The target, an SCP2 domain-containing protein from Actinomycetota, had the sequence: MSNPDSRTAVETALKHLLEQVPALKPLKLIAAAEVHGGRDTQLVRIEMPGPKVTKELAPDARVTLDIRRDVLNDLVDADIQSWVRAWNTGRFKATGVDQYLKLIGQVVGKTAERARQHQGAKYKH

The starting binder, a 115-residue nanobody, had the sequence: QVQLVESGGGLVQAGGSLRLSCAASGFTIENRLMAWYRQAPGKEREWVAAIAGTSDITKYADSVKGRFTISRDNAKNTVYLQMNSLKPEDTAVYYCYVLYSGEYWGQGTQVTVSA

Predicted structure:
Amino acid sequence: MSNPDSRTAVETALKHLLEQVPALKPLKLIAAAEVHGGRDTQLVRIEMPGPKVTKELAPDARVTLDIRRDVLNDLVDADIQSWVRAWNTGRFKATGVDQYLKLIGQVVGKTAERARQHQGAKYKH
Amino acid sequence: QVQLVESGGGLVQAGGSLRLSCAASGFTIENRLMAWYRQAPGKEREWVAAIAGTSDITKYADSVKGRFTISRDNAKNTVYLQMNSLKPEDTAVYYCYVLYSGEYWGQGTQVTVSA
């Protein structure tokens, strides 16, 4: 399996996440990601909606994601529950405008809870 | 309380140099995205330079690339903008910016470049 660059990994993860959390698709947001692999850091700019993902610093970002590359690799194809768990246990950090952080957290959290209940309903019968 | 205080502005002839400083208090600038913006009279505030949060990778607007240098000194909790080969079109109020728990701006320092 090839080891894609961080821009590609972020783009793949984001698109997969947006399919799981469609309520975020219309969100107007510029975000930055700093992806750390050993001594290297790769910069990714994220423009939503779209999304448009490019390898560049985003000085106009409203949210900055700080994530190790190995954590990103673990999450790139992960379900929403894994993202929520990683967030809650501090496996990556986000800073920025509190309104955006709260909105994203609430929408993702509701979606994750609904997905758990849906899974439980499938197996109860 | 988060504060950013710019200094080092002034009047300078075209071709000259200035070094702006942005002293931060209420937080540590280490690992924070820091930037400089400027606003000329009658124009929108525009981005000039930025330095990444956890690396010191820098980026510049095309209009200043090669002439301006952003840097930080974490021990002094201060961000700098070295401005060389100044032109009259660089005349503006220069603002320091941080993305921390929100967006914070300094009050600005005036740079005036005369022909």
């Amino acid at each position: 399996m090839s080891n894609p660059d961080s821009r590609t990994a972020v783009e793949t993860a984001l698109k997969h996440l947006l399919e799981q959390v469609p309520a975020l698709k219309p969100l107007k947001l510029i975000a930055a990601a700093e992806v750390h692999g050993g001594r290297d850091t790769q910069l990714v700019r994220i423009e939503m909606p779209g999304p448009k993902v490019t390898k560049e610093l985003a000085p106009d970002a409203r949210v900055t994601l700080d994530i190790r590359r190995d954590v990103l690799n673990d999450l790139v194809d992960a379900d929403i529950q894994s993202w929520v768990r990683a967030w809650n246990t501090g496996r990556f950090k986000a800073t920025g405008v509190d309104q955006y952080l709260k909105l994203i957290g609430q929408v993702v959290g509701k979606t994750a809870e609904r997905a758990r209940q849906h899974q439980g309903a499938k197996y109860k019968h | 309380q988060v504060q950013l205080v710019e200094s080092g502005g002034g009047l300078v002839q075209a071709g000259g140099s200035l070094r702006l400083s942005c002293a931060a208090s209420g937080f540590t600038i280490e690992n924070r995205l820091m930037a400089w913006y400027r606003q000329a009279p009658g124009k929108e505030r525009e981005w000039v330079a930025a330095i990444a949060g956890t690396s010191d990778i820098t980026k510049y607007a095309d209009s200043v690339k090669g002439r301006f240098t952003i840097s930080r000194d974490n021990a002094k909790n201060t961000v700098y903008l070295q401005m060389n080969s100044l032109k009259p079109e660089d005349t503006a109020v220069y603002y320091c910016y941080v993305l921390y728990s929100g967006e914070y701006w300094g009050q600005g320092t005036q740079v005036t470049v005369s022909a």

The site spanned target strands bearing Glu34, His36, Leu43 and Gly96, and loops bearing Thr41, Leu57, Pro59 and Arg62. The binder met it mainly through CDR2 and CDR3, with framework Trp47 resting on target Pro59. Numbering is sequential along each chain, and all swaps were in the binder. Nothing was measured: every structure and every effect on binding was computed.

The first step was G53L in CDR2, where the glycine's backbone had hydrogen-bonded to target Glu34. It was predicted to enhance binding and was kept. Leucine preserved that bond and packed against target Glu34 and Thr64, probably covering surface that glycine had left bare.

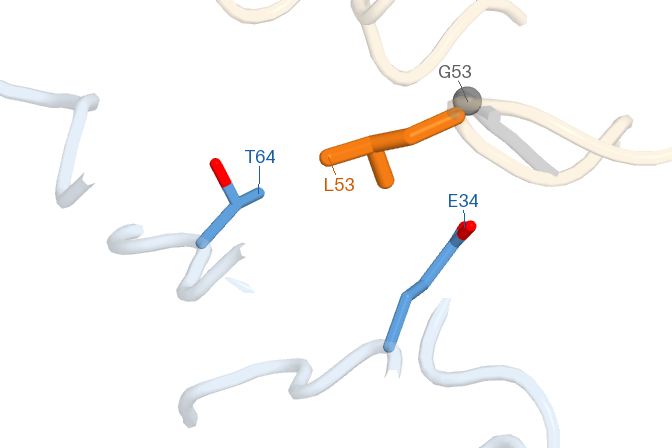
G53L beside target Glu34 and Thr64, with the old side chain gray, the new one orange and target residues blue. These views use one predicted model apiece and draw its polar contacts as dashes; the discussion ignores those that don't recur across predictions.

The next step was I57K+Y97W. Ile57 in CDR2 had rested on target Leu43, while Tyr97 in CDR3 only grazed target Ala61. The pair was a predicted gain and was carried forward. Lysine still lay against Leu43, adding a salt bridge to target Asp40 and a hydrogen bond to the target Thr41 backbone; tryptophan stayed peripheral. A long stem with a charged tip plausibly suited this mixed surface, though neither swap was tested alone.

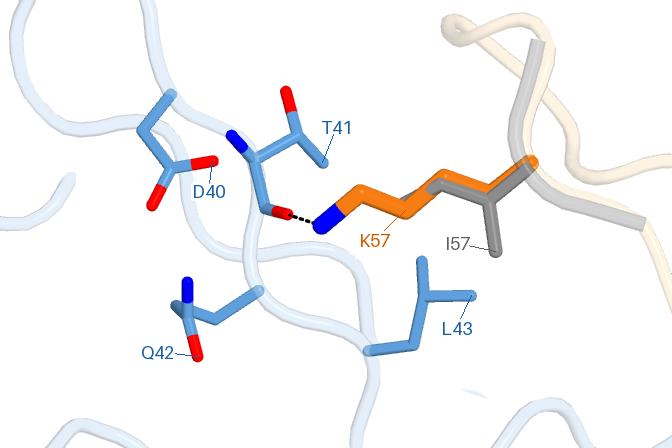
I57K with target Asp40, Thr41, Gln42 and Leu43.

In T54I+G102S, Thr54 of CDR2 had hydrogen-bonded to target Glu34 and His36, and Gly102 of CDR3 had brushed target Gly96 and Val97. The variant was expected to bind less avidly than the best design so far and was dropped. Isoleucine kept a backbone bond to Glu34 and packed on target His36 and Asp66, while serine made little contact. Losing threonine's side-chain hydrogen bonds was a likely cost.

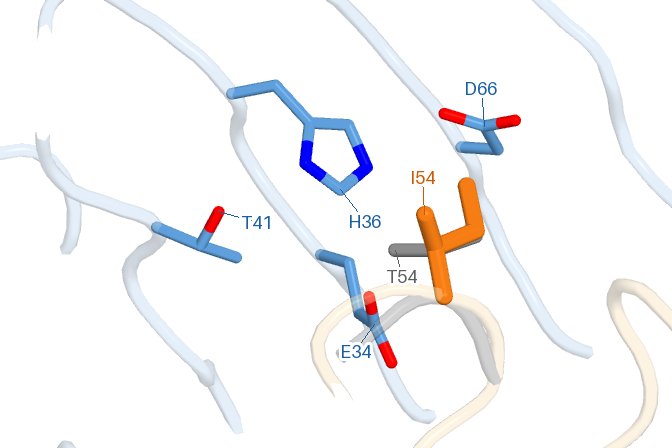
T54I with target Glu34, His36, Thr41 and Asp66.

T54R replaced the same hydrogen-bonding threonine, this time alone. Predicted binding improved, and the swap was retained. Arginine formed a salt bridge with target Asp66 while still bonding to His36 and, through its backbone, Glu34. Binder Ser55 gained hydrogen bonds to Glu34, although binder Lys57 lost its bridge to Asp40. A long cation seemed well matched to this acidic patch.

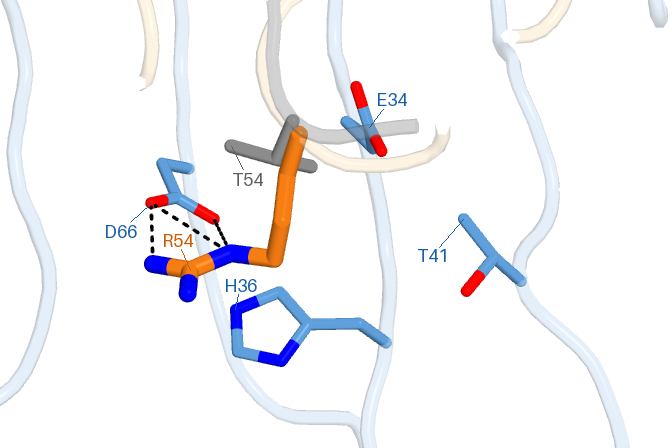
T54R with target Glu34, His36, Thr41 and Asp66.

M34A+S101N changed a CDR1 methionine with no lasting target contact and a CDR3 serine paired, backbone to backbone, with target Asp98. Modelled affinity rose, and both swaps were kept. Alanine stayed clear of the target and asparagine made the same backbone bond, so the contacts did not explain the gain.

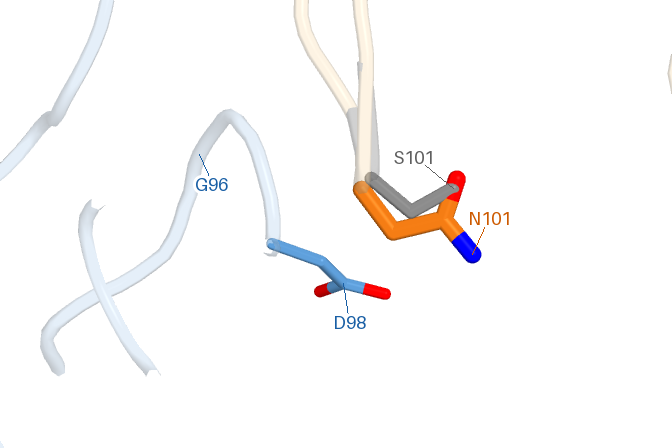
S101N with target Gly96 and Asp98.

R54I replaced the arginine engaging target Glu34, His36 and Asp66. Its predicted effect was strongly detrimental, and arginine stayed. Isoleucine packed against His36 and Asp66 but lost the hydrogen bond to the first and the salt bridge to the second. Together with the earlier isoleucine variant, this suggested that packing could not replace polar bonds here.

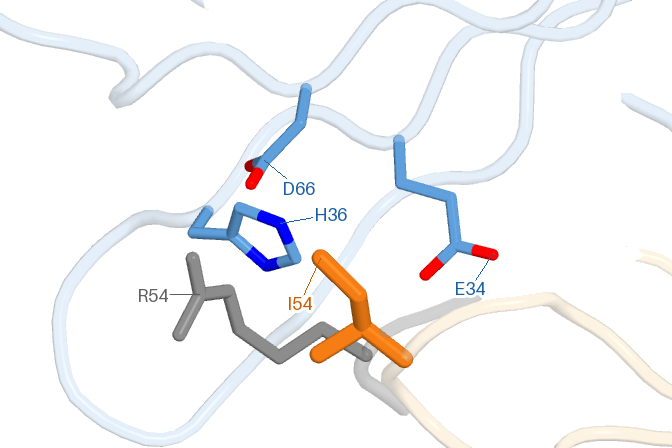
R54I with target Glu34, His36 and Asp66.

A52F+E103D followed. Ala52 in CDR2 had touched target Leu57, and Glu103 in CDR3 had formed a salt bridge with target Arg62. The pair was predicted to reduce binding sharply and was discarded. No reliable bound arrangement emerged. Phenylalanine may have been too large for the space, or aspartate too short; this step could not separate the two.

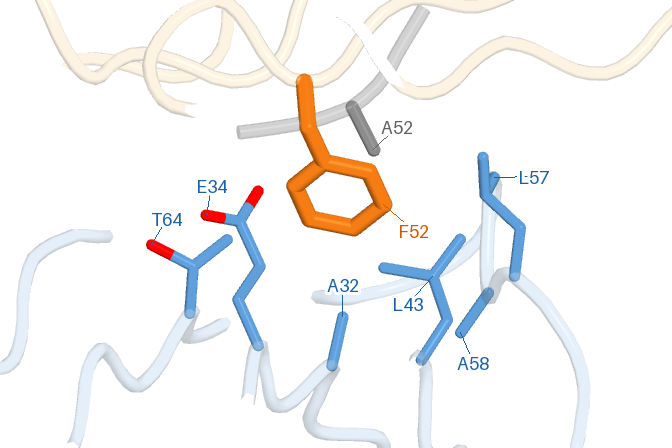
A52F with target Glu34, Leu43, Leu57 and Thr64.

L53D altered the leucine lying against target Glu34 and Thr64. It amounted to a large predicted loss and was not kept. The binder could not be placed with confidence, but a carboxylate here would probably be repelled by Glu34 and costly to shield from water.

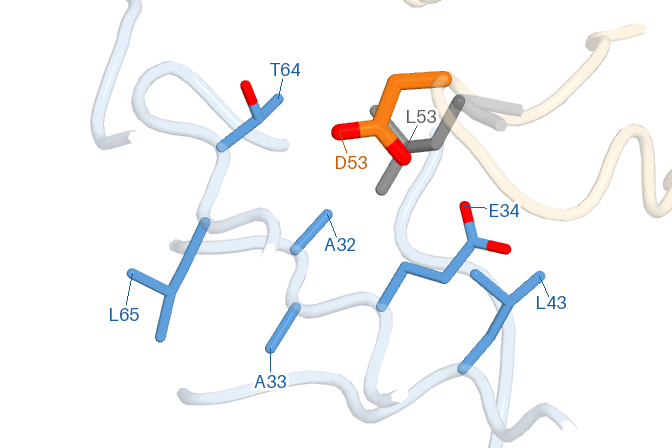
L53D laid onto the earlier design's pose, with target Glu34, Leu43 and Thr64.

L33M+L53N exchanged two leucines, in CDR1 and CDR2, that both touched target Thr64, the latter also touching Glu34. The variant was expected to bind far less avidly, and both leucines stayed. Methionine shifted to target Ala61. Asparagine still reached Glu34 and Thr64 and made a backbone bond to Glu34, but binder Arg54 lost its hydrogen bond to His36. Polarity at position 53 may again have hurt, though methionine could have contributed.

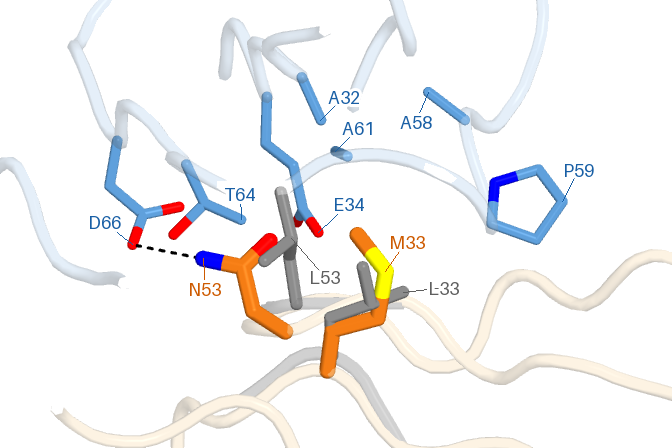
L33M+L53N with target Glu34, Pro59, Ala61 and Thr64.

In A50M+Y100D, Ala50 of CDR2 had sat against target Pro59, and the backbone of Tyr100 in CDR3 had bonded to target Gly96. Computed binding weakened greatly, and the pair was rejected. Methionine spread over target Leu57, Ala58 and Pro59, and aspartate kept the backbone bond, while binder Ser55 lost a hydrogen bond to Glu34. Crowding at position 50 was one possible cause, and a new negative charge near target Asp98 another.

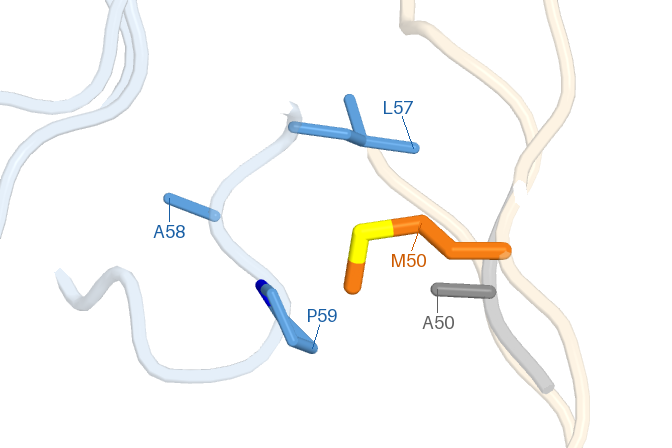
A50M with target Leu57, Ala58 and Pro59.

A52V+K59L changed two CDR2 residues that touched target Leu57. Lys59 had also bonded to that residue's backbone, lain on target Pro59 and formed a salt bridge with target Glu56. Predicted affinity fell steeply, and neither swap was adopted. The complex was too uncertain to read contacts from. Leucine could make neither of lysine's polar bonds, and branched valine may have crowded its neighbors.

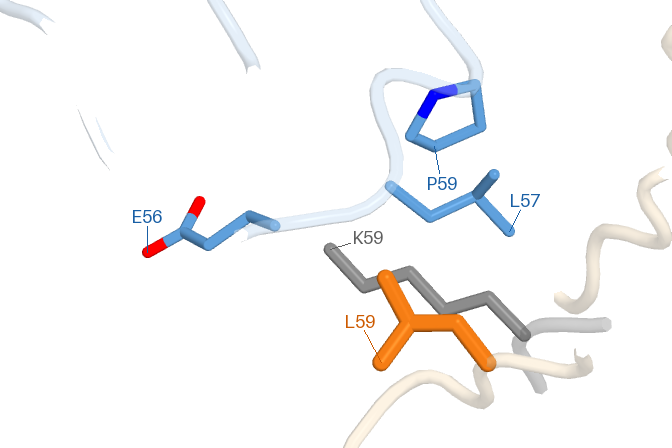
K59L with target Glu56, Leu57 and Pro59.

L99V shortened a CDR3 leucine nestled against target Arg62, Val63 and Gly96. The modelled effect was highly unfavorable, so leucine remained. Valine reached only Gly96, suggesting that this spot needed leucine's length as well as its hydrophobicity.

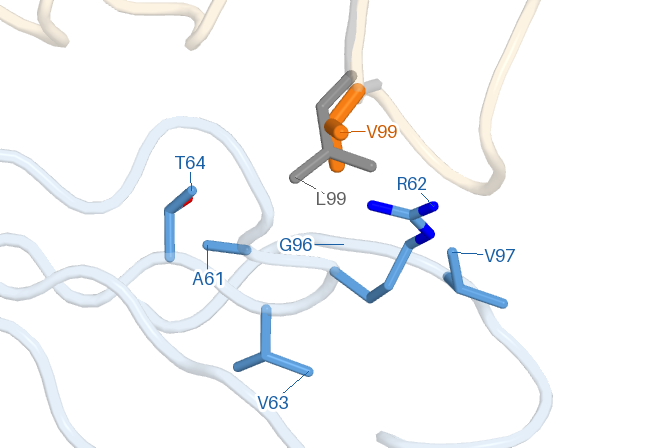
L99V with target Arg62, Val63, Thr64 and Gly96.

R32L+L53P replaced a CDR1 arginine that skimmed target Thr95 and the leucine on target Glu34 and Thr64. The pair was predicted to enhance binding and became the best design so far. Leu32 remained marginal and Pro53 only brushed Glu34, while binder Lys57 regained its bond to the Thr41 backbone. Direct contact at the swapped positions did not account for the gain. Proline may have stiffened CDR2 in a useful shape while keeping the position nonpolar, but the swaps were not separated.

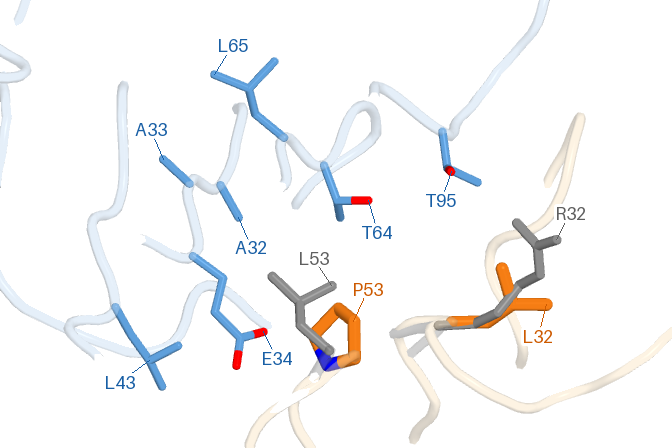
R32L+L53P with target Glu34, Thr64 and Thr95.

K59Q removed the charge from the lysine spanning target Glu56, Leu57 and Pro59. This was a predicted loss, and lysine was retained. Glutamine preserved the packing and backbone bond at Leu57 but gave up the Glu56 salt bridge and the Pro59 contact. As the leucine variant had hinted, charge and reach both appeared to matter.

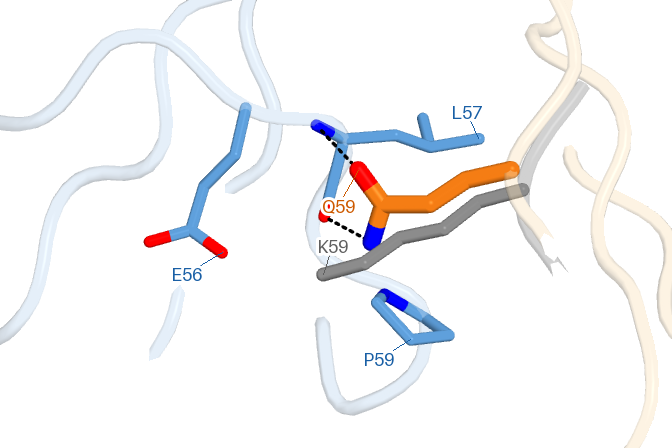
K59Q with target Glu56, Leu57 and Pro59.

L33G+A50L removed the side chain resting on target Thr64 and enlarged the one facing target Pro59. The variant was expected to bind much less avidly and was set aside. No dependable binding mode was found. Glycine may have left a gap, and leucine, like methionine before it, may have overfilled position 50.

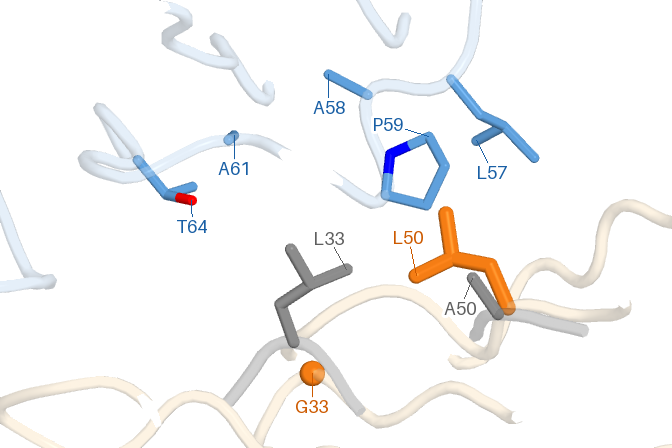
L33G+A50L with target Leu57, Pro59, Ala61 and Thr64.

Y100R+E103D revisited the tyrosine whose backbone bonded to target Gly96 and the glutamate paired with target Arg62. Predicted binding was essentially unchanged, and the best design so far stood. Arginine kept the backbone bond, and aspartate kept the salt bridge, though with less packing. Both key interactions thus seemed to tolerate these swaps, which made phenylalanine the likelier problem in A52F+E103D.

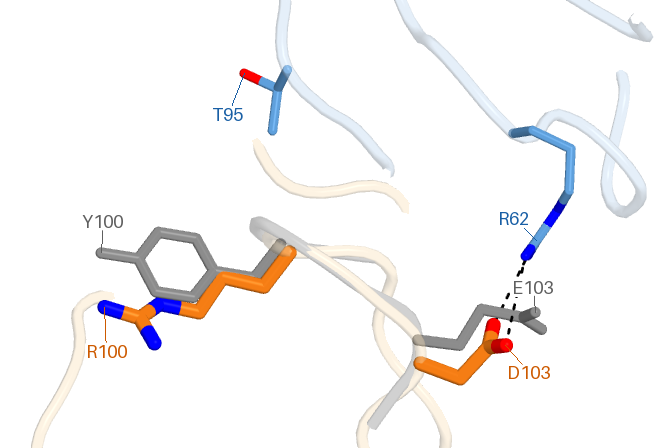
Y100R+E103D with target Arg62 and Thr95.

R54K exchanged one cation for another at the position that lay on target His36 and paired with Asp66. Computed affinity diminished, and arginine stayed. Lysine made the same kinds of contact, so the reason was unclear. Arginine's flat guanidinium group may fit better against the histidine ring and the carboxylate.

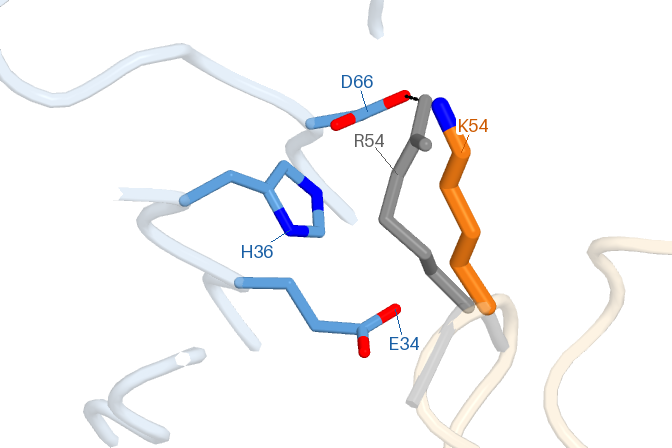
R54K with target Glu34, His36 and Asp66.

R54H+L99N replaced that arginine together with the leucine against target Arg62 and Gly96. The predicted effect was severely detrimental, and the pair was dropped. The binder's placement was unreliable. Histidine, shorter and mostly neutral, probably could not sustain the Asp66 bridge, and asparagine would have supplied little of leucine's nonpolar surface.

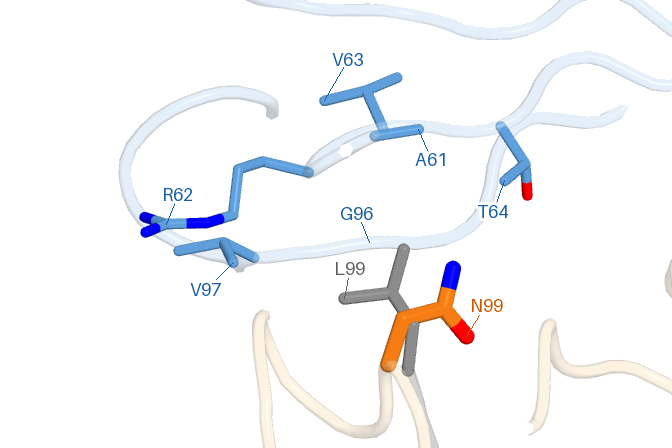
R54H+L99N laid onto the earlier design's pose, with target Arg62, Val63 and Gly96.

The best design overall carried R32L+M34A+G53P+T54R+I57K+Y97W+S101N. It was predicted to bind far better than the starting nanobody, with a confidently modelled interface.

Its sequence was: QVQLVESGGGLVQAGGSLRLSCAASGFTIENLLAAWYRQAPGKEREWVAAIAPRSDKTKYADSVKGRFTISRDNAKNTVYLQMNSLKPEDTAVYYCWVLYNGEYWGQGTQVTVSA

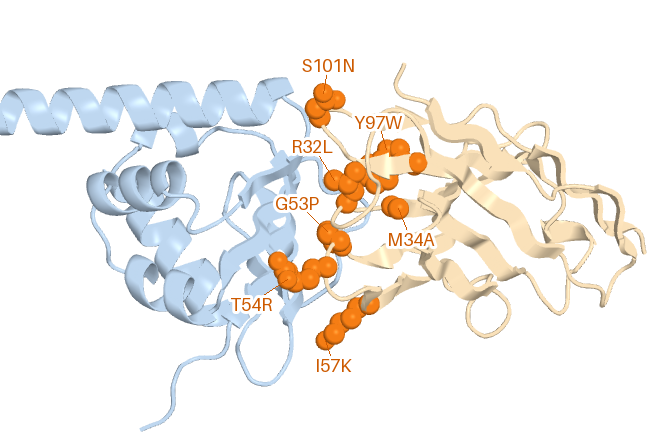
The final complex, with the target pale blue, the binder pale orange and side chains differing from the start as orange spheres.

Taken together, the predictions favored long, positively charged side chains in CDR2: arginine at binder position 54 for target His36 and Asp66, and lysine at 59 for target Glu56, Leu57 and Pro59. Lysine at 57, facing target Thr41 and Leu43, also suited the site, though it was tested only in a pair. Binder Ser55 supplied hydrogen bonds to target Glu34. In CDR3, the predictions favored leucine at 99 against target Arg62 and Gly96, and accepted either acid at 103 opposite Arg62. Binder positions 100 and 101 held target Gly96 and Asp98 through their backbones.

Position 53 did best with nonpolar leucine or proline. The alanines at 50 and 52 and the leucine at 33 appeared best left alone, although that evidence came only from paired swaps. The predictions argued against extra bulk at 50 or 52, an acidic or amide side chain at 53, a shorter or polar one at 99, and loss of the positive charge at 54 or 59.